# RuvC minibinder: notes on the interface

## The target and its site

The target was RuvC, a crossover junction endodeoxyribonuclease from Deferribacterales, possibly shown as a single domain. RuvC enzymes cut the four-way DNA junctions that form during recombination.

Target sequence: MIILGIDPGLNKTGVGVLKVDNKNLGYLHHFVIKTDPKESLVLRLKEITTGLSDIIKEFQPSYAAVEDIFYSVNIKSAILLGQTRGCIISTLVASGVEVMEYTALQIKKSVVGYGKADKEQVKKMVEMLLKIELRNTLNDASDALACAICLGLNLTNYTFGNLR

The binder was an 89-residue helical minibinder. Rounds of mutation were applied to it in sequence, each to the best design so far, called the reference here.

Starting binder sequence: VEIPDDEGVSEEEAVENASKLFFELLELVEKGKHSRERIEKYLKYVERLRDRAKESGKAGNRYYVLENQVDILREILAMPDFSNFFRRQ

Co-folded model of the target and the binder:
């Protein structure tokens, strides 16, 4: 089955695409959907939902994980991120994709082994687990792939129950 | 790489400590400053933690992160030249 991991961001939304085969996670693709900060919020959200809809049509994922908002330093940034997340989740739900949410802490603990891992540690672990190179890739894409790995690990535990 | 004494620490803390050492070990392997014996010793330790996590029931992410570390270490050990593992990246 195919799953998505999504790192929401109004400027840059990362999308990771994995194949789940029993307990094996295979890399398929990653994307970064970029928007122009000079455009209206409506147009930027349309670009994100259009880009995500195209990815859903191409890969037909069964599940998607969306990184949860933990907290933001700036109230305006938190509202914009919440609106962006809402559009992403609505697009997934309207397309029949099952949606899971994970905090950055949960993702880091699942991928790296502790919640205070830095971005380079996450990226390195993603590269090793998926057997890919990300040295010229935006952190948004590597964070999205980490989110997808977190989902894939939870699905294999739930589906098979053989690790209980 | 020195195997931690995990007596008196929580399973979550033991996994956190092991995961930090995992990255230290990877750095040494990348630089060619580690031996097969040290990697094998660390692998035994991580396998023990993984097996403990499995036996505890719903360990969830603790089991998977340790299993991922085991798999990576075994892949490194299967190579004739450990530095080749990092050149694939």
């Amino acid at each position: 089955m195919i799953i998505l991991g999504i790192d929401p961001g109004l400027n840059k939304t990362g999308v990771g695409v994995l194949k789940v085969d029993n307990k094996n996670l295979g890399y398929l693709h990653h994307f970064v959907i970029k928007t122009d900060p000079k455009e209206s919020l409506v147009l930027r959200l349309k670009e994100i939902t259009t880009g995500l809809s195209d990815i859903i049509k191409e890969f037909q994922p069964s599940y998607a994980a969306v990184e949860d908002i933990f907290y933001s330093v700036n109230i305006k940034s938190a509202i914009l991120l919440g609106q962006t997340r809402g559009c992403i989740i609505s697009t997934l739900v309207a397309s029949g994709v099952e949606v899971m949410e994970y905090t950055a802490l949960q993702i880091k603990k699942s991928v790296v082994g502790y919640g205070k891992a830095d971005k380079e540690q996450v990226k390195k672990m993603v590269e090793m687990l998926l057997k890919i190179e990300l040295r010229n890739t935006l952190n948004d894409a590597s964070d999205a792939l980490a989110c997808a790995i977190c989902l894939g690990l939870n699905l294999t535990n739930y589906t098979f129950g053989n690790l209980r | 790489v020195e195997i931690p004494d995990d007596e008196g620490v929580s399973e979550e803390e033991a996994v956190e400590n092991a995961s930090k050492l995992f990255f230290e070990l990877l750095e040494l392997v990348e630089k060619g400053k580690h031996s097969r014996e040290r990697i094998e010793k660390y692998l035994k330790y991580v396998e023990r933690l993984r097996d403990r996590a499995k036996e505890s029931g719903k360990a969830g992410n603790r089991y998977y992160v340790l299993e991922n570390q085991v798999d990576i270490l075994r892949e490194i050990l299967a190579m004739p030249d450990f530095s080749n593992f990092f050149r694939r990246q």

The site on the target combined a greasy patch (M125, M128, L129) with a polar stretch running from K109 to Y114. Four target lysines, K23, K109, K124 and K131, gave it a positive character. In the starting model, binder helix 1 lay along Y114, K124 and the methionines, with F22, F23 and L26 facing the target. Binder helix 3 covered S110, G113, L129 and N157, and the C-terminal end reached M128 and K131. Binder acids E12, E30, E67 and E75 paired with K109, K124, K23 and K131 in turn.

Both the structures and the effects described below were computed, with each design judged on its modelled interface, and nothing was measured.

## Helices 1 and 3 along Y114 and N157

Engineered into the reference, the V15->A/E16->L/L26->Y/E67->R mutations were predicted to loosen binding to the target. Binder E67 had paired with target K23, whereas R67 only grazed it. Y26 kept M128 but lost K124, L16 stayed against Y114, and A15 gave up a slight contact with G113. The E12 salt bridge with K109 also disappeared. Placing a positive arginine near a lysine probably contributed, though the four changes were never separated. The starting design remained the reference.

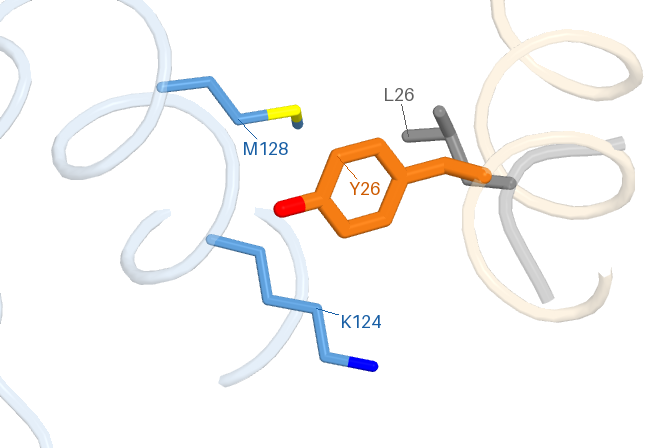
Close-up of L26->Y in round 1, with the old side chain in gray, the new one in orange and target residues K124 and M128 in blue. The close-ups each come from a single predicted structure, whose polar contacts are dashed; the text follows the consensus of the predictions, so the two can differ.

The F23->M/Y64->L change, in round 2, was predicted to help binding. M23 held every target contact F23 had made (V112, Q121, K124, M125) and added Y114. L64 kept N157 but lost L153 and two hydrogen bonds to N157, one of them to its backbone. Elsewhere, binder E16 gained a salt bridge with K109, and R62 reached K109 and the backbone of G113. Methionine's slim, unbranched chain may have suited the pocket around position 23, but the pair was tested only together. This design became the reference.

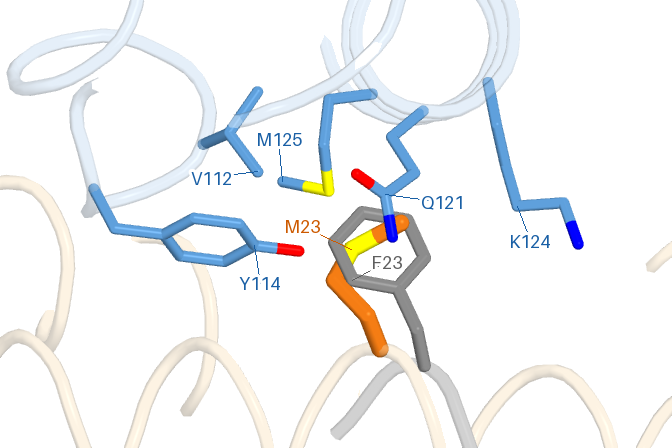
Close-up of F23->M in round 2, with target residues V112, Y114, Q121, K124 and M125.

Affinity after E16->D/Y63->L, in round 3, was predicted to stand far below that of the reference. D16 still lay against Y114 but no longer formed the salt bridge with K109, and L63 lost the hydrogen bond Y63 had made to N157. Binder N61 gained a hydrogen bond to S110, while S19 and M23 both came away from Y114. Aspartate is one carbon shorter than glutamate, which may be why the charge pair was lost; how much each mutation cost is unknown. The round 2 design stayed in place.

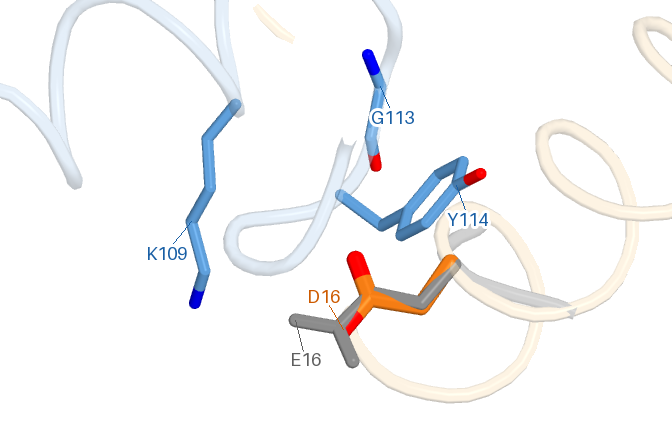
Close-up of E16->D in round 3, with target residues K109, G113 and Y114.

## Helices 1, 3 and 4 around the methionine patch

Engineered into the reference, the V65->K/F86->Y mutations of round 4 were predicted to loosen binding to the target by a wide margin. Binder V65 had rested on G113, and F86 had touched M128 lightly. The variant could not be placed reliably on the target, so there were no new contacts to compare. A charged lysine replacing a small, greasy valine is a plausible cause, but the tyrosine cannot be excluded. The reference did not change.

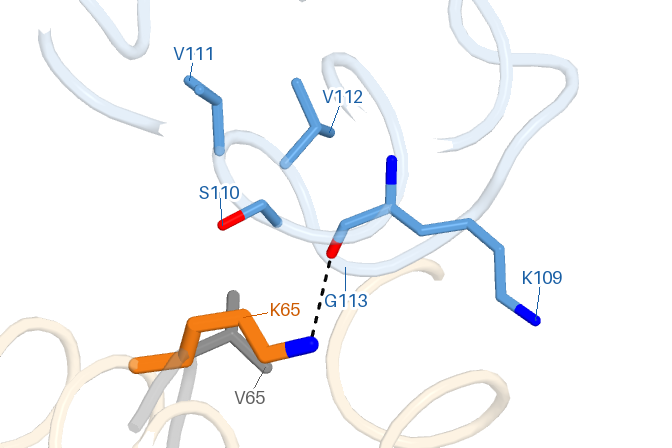
Close-up of V65->K in round 4, with target residues K109, S110, V111, V112 and G113.

The L26->M change, in round 5, was predicted to help binding. It was a single mutation, so the effect belongs to it alone. Residue 26 rested on M128 both before and after. The differences lay nearby: binder M23 moved from M125 to M128, and F86 also settled against M128. Methionine is unbranched where leucine is branched, and that may have let the neighbours gather around M128. The M26 design was carried forward.

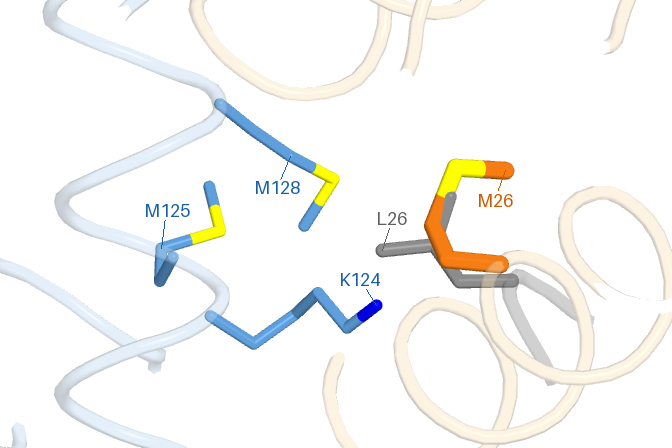
Close-up of L26->M in round 5, with target residues K124, M125 and M128.

Affinity after E27->D, in round 6, was predicted to stand level with that of the reference. E27 had made no lasting contact with the target, while D27 formed a salt bridge with K124. Against that, binder N61 lost its contact with N157. The new charge pair may have added little because binder E30 already served K124. The reference kept E27.

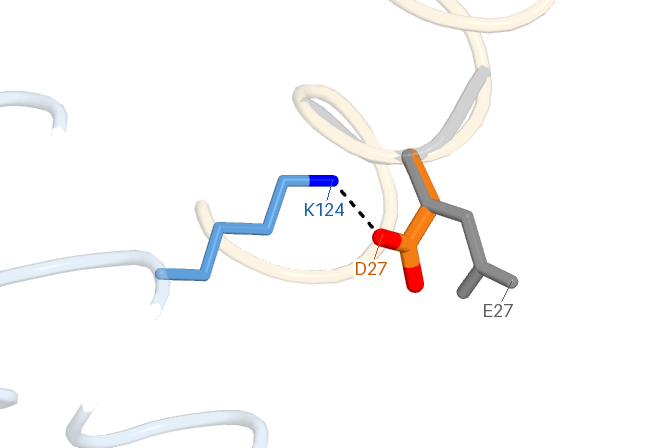
Close-up of E27->D in round 6, with target residue K124.

Engineered into the reference, the F22->K/K54->R mutations of round 7 were predicted to loosen binding to the target severely. F22 had sat against M125, and K54 had been near R164, a target residue of the same charge. No trustworthy placement came out for the variant, so its contacts are unknown. K54->R kept the charge, whereas F22->K put a charged chain where an aromatic ring had met a methionine, which makes F22->K the likelier culprit. The reference was retained.

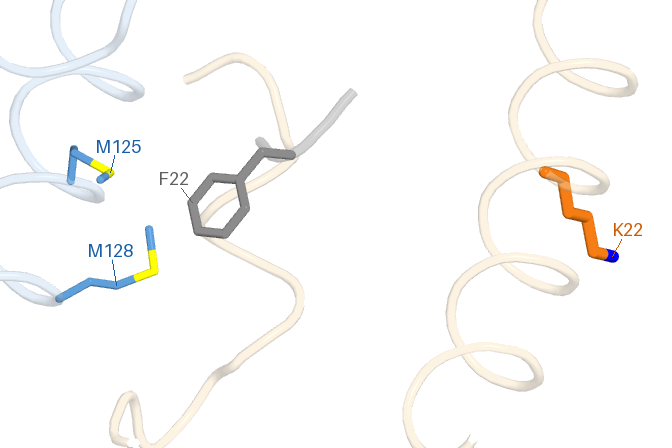
Close-up of F22->K in round 7, with the variant laid onto the earlier design's pose and target residues M125 and M128.

The K20->E/I72->V change, in round 8, was predicted to hurt binding badly. The contacts at the mutated positions gave little warning: E20 still lay on Y114 and V72 still met M128. Binder N61 exchanged its contacts with N154 and N157 for a hydrogen bond to S110, and R62 lost its hydrogen bond to the backbone of G113. These shifts do not clearly explain so large a drop, and neither mutation was tried alone. The round 5 design remained the reference.

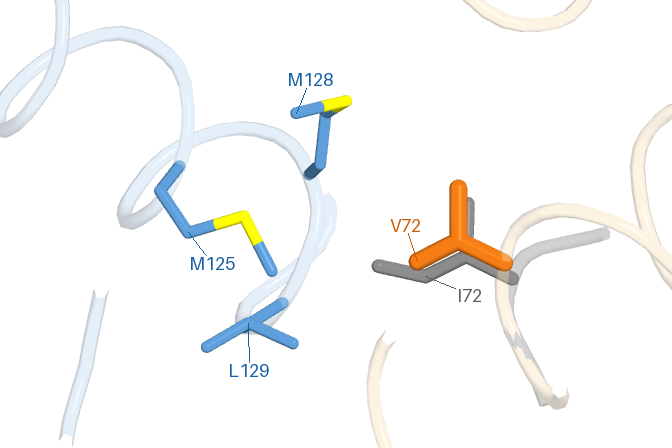
Close-up of I72->V in round 8, with target residues M125, M128 and L129.

Affinity after M23->I/R88->K, in round 9, was predicted to stand far below that of the reference. M23 had touched V112, Y114, Q121, K124 and M128; I23 kept only Q121. R88 had brushed K131, I132 and E133, and K88 reached none of them. Isoleucine is shorter and branched, so it probably could not span the same surface, although the change at 88 came with it. M23 and R88 stayed in the reference.

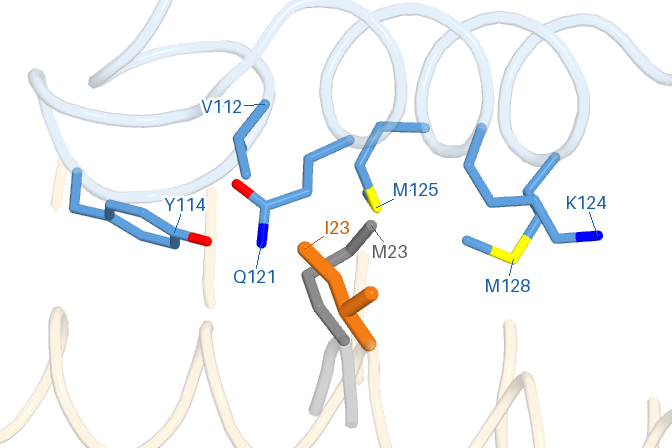
Close-up of M23->I in round 9, with target residues V112, Y114, Q121, K124, M125 and M128.

## The C-terminal end and the K131 loop

Engineered into the reference, the K20->R/G60->P/N61->Q/R88->F mutations of round 10 were predicted to tighten binding to the target. F88 lay against E127, M128, K131, I132 and E133, where R88 had made only light contact. P60 gained N157 and L163, Q61 exchanged N154 and N157 for S110, and R20 stayed on Y114. Binder F85 also reached K131. The large aromatic surface of F88 may account for part of the gain, but the four mutations arrived together. All four were carried into the new reference.

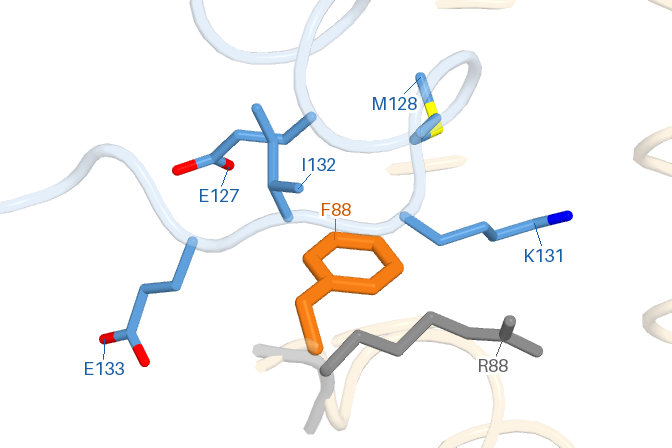
Close-up of R88->F in round 10, with target residues E127, M128, K131, I132 and E133.

The E12->M/V15->P/Q69->A/F85->L change, in round 11, was predicted to hurt binding severely. E12 had paired with K109, F85 had covered M128 and K131, and V15 and Q69 had made slight contacts with G113 and V112. The variant had no dependable pose, so its contacts cannot be read. Proline tends to disrupt the middle of a helix, which makes V15->P a suspect, though not a proven one. The round 10 design stood.

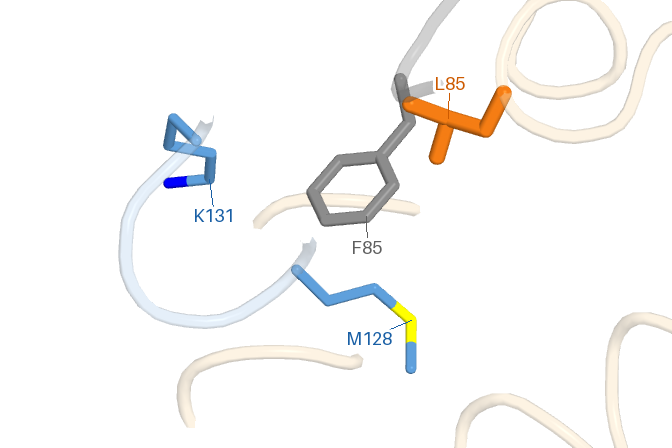
Close-up of F85->L in round 11, with the variant laid onto the earlier design's pose and target residues M128 and K131.

Affinity after V15->G/M26->A/E67->Q/F88->R, in round 12, was predicted to stand below that of the reference. R88 kept only a light touch on E133, and binder F85 came away from K131. A26 still met M128, while G15 and Q67 lost slight contacts with G113 and K23. Binder Q61 and R62 gained hydrogen bonds, to N154 and to the backbone of G113. Giving up the aromatic surface at 88 probably mattered, but the blame cannot be divided. The reference was unchanged.

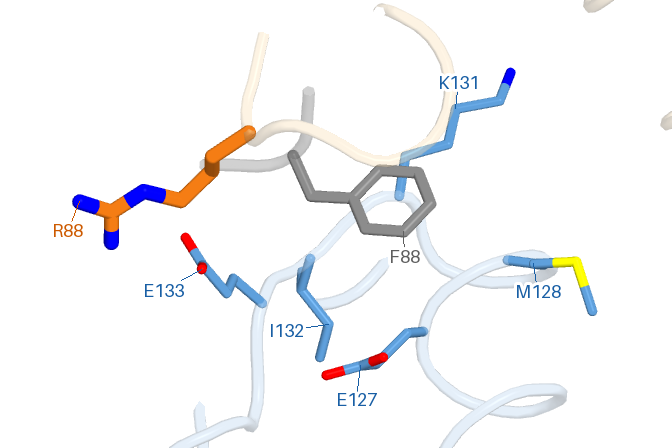
Close-up of F88->R in round 12, with target residues E127, M128, K131, I132 and E133.

Engineered into the reference, the V15->L/N68->R/E75->T/F88->R mutations of round 13 were predicted to loosen binding to the target by a large amount. T75 lost the salt bridge E75 had made with K131. R88 kept K131, I132 and E133 but not E127 or M128, and the backbone pairing between binder Q89 and target E133 was lost. R68 gained a hydrogen bond to the backbone of K23, and L15 still grazed G113. Around K131 the binder had exchanged a negative charge for a positive one, a likely part of the cost. The round 10 design was kept.

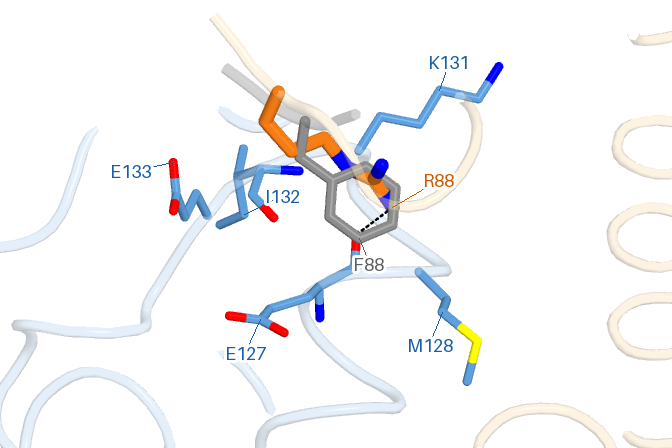
Close-up of F88->R in round 13, with target residues E127, M128, K131, I132 and E133.

The E16->R/M23->F/G57->D/F86->K change, in round 14, was predicted to hurt binding greatly. F23 kept V112 and Q121 and gained M125, but lost K124 and M128. K86 left M128 for a salt bridge with E127, R16 stayed on Y114, and D57 came lightly near R164. Binder F88 lost E127 and I132. The stiff ring at 23 may have fitted less well than methionine, though three other mutations came with it. None was carried forward.

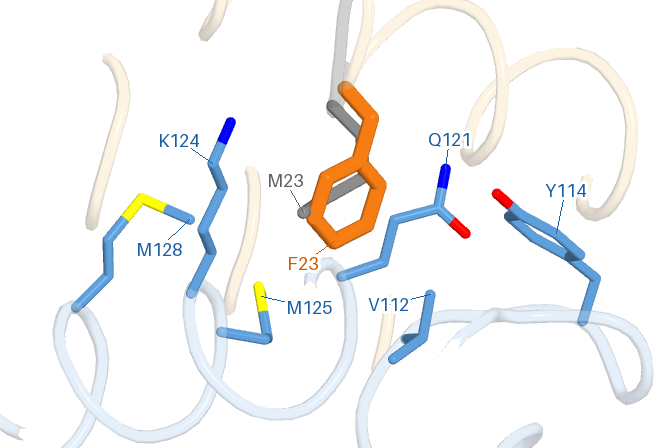
Close-up of M23->F in round 14, with target residues V112, Y114, Q121, K124, M125 and M128.

## Around S110 and K124

Affinity after E16->K/Q61->L, in round 15, was predicted to stand far below that of the reference. K16 still rested on Y114, and L61 replaced Q61's firm contact with S110 by slight ones with S110 and N154. Binder I72 gained M128. Contacts alone do not account for the size of the drop, but a positive charge at 16, near K109, may have been unfavourable. E16 and Q61 stayed.

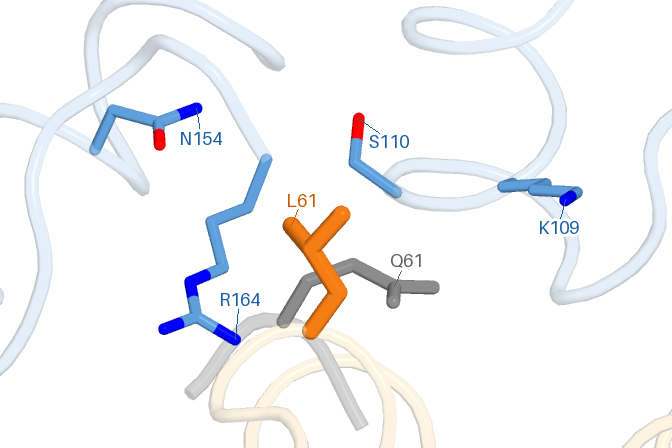
Close-up of Q61->L in round 15, with target residues K109, S110, N154 and R164.

Engineered into the reference, the E30->S mutation of round 16 was predicted to preserve binding to the target. S30 made no lasting contact, so the salt bridge between E30 and K124 was gone. Binder E27 formed one with K124 instead, which probably explains the small effect. The reference kept E30.

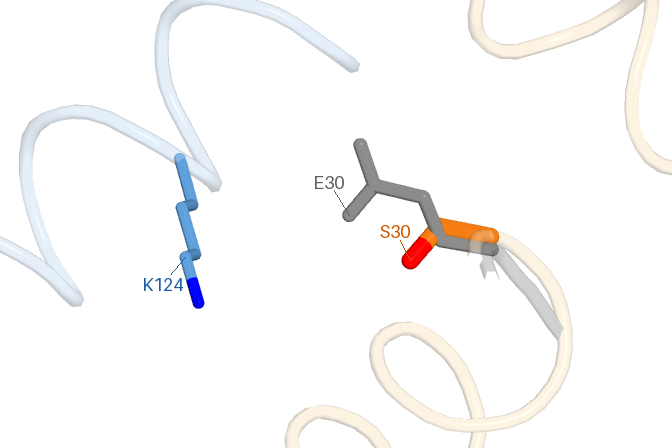
Close-up of E30->S in round 16, with target residue K124.

The round 10 design finished as the overall best, predicted to bind far better than the starting design.

Final binder sequence: VEIPDDEGVSEEEAVENASRLFMELMELVEKGKHSRERIEKYLKYVERLRDRAKESGKAPQRYLVLENQVDILREILAMPDFSNFFRFQ

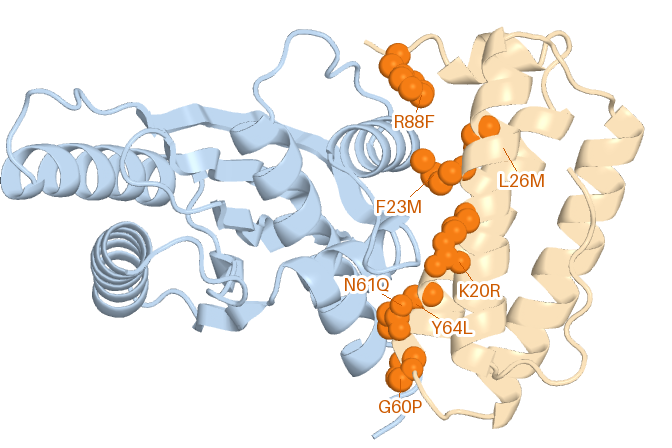
The whole final complex, with the target in pale blue, the binder in pale orange and the side chains that differ from the start as orange spheres.

## What this site wants from a binder

The predictions favored a greasy helix 1 face against M125 and M128. Methionine at binder position 26 had the clearest support, since it beat leucine on its own. Methionine at 23 was also favored, while isoleucine and phenylalanine there appeared only in losing combinations. F22 looked worth keeping, as did a small greasy residue at 65.

At the C-terminal end, phenylalanine at 88 came with a predicted gain, and both returns to arginine came with losses, always alongside other mutations. F85 and F86 supported the same patch.

The target's lysines favored acids opposite them: E12 and E16 near K109, and E75 at K131. Every replacement of E16 sat in a losing combination, even those that kept Y114. K124 was more forgiving, because E27 could stand in for E30. Near S110, glutamine at 61 was preferred to leucine, with the same doubt about its partner mutation.

The predictions advised against adding positive charge near K23, K109 or K131, putting lysine into the greasy contacts at 22 or 65, and placing proline within helix 1. Most of these warnings rest on combined mutations, so single changes would be the natural way to test them.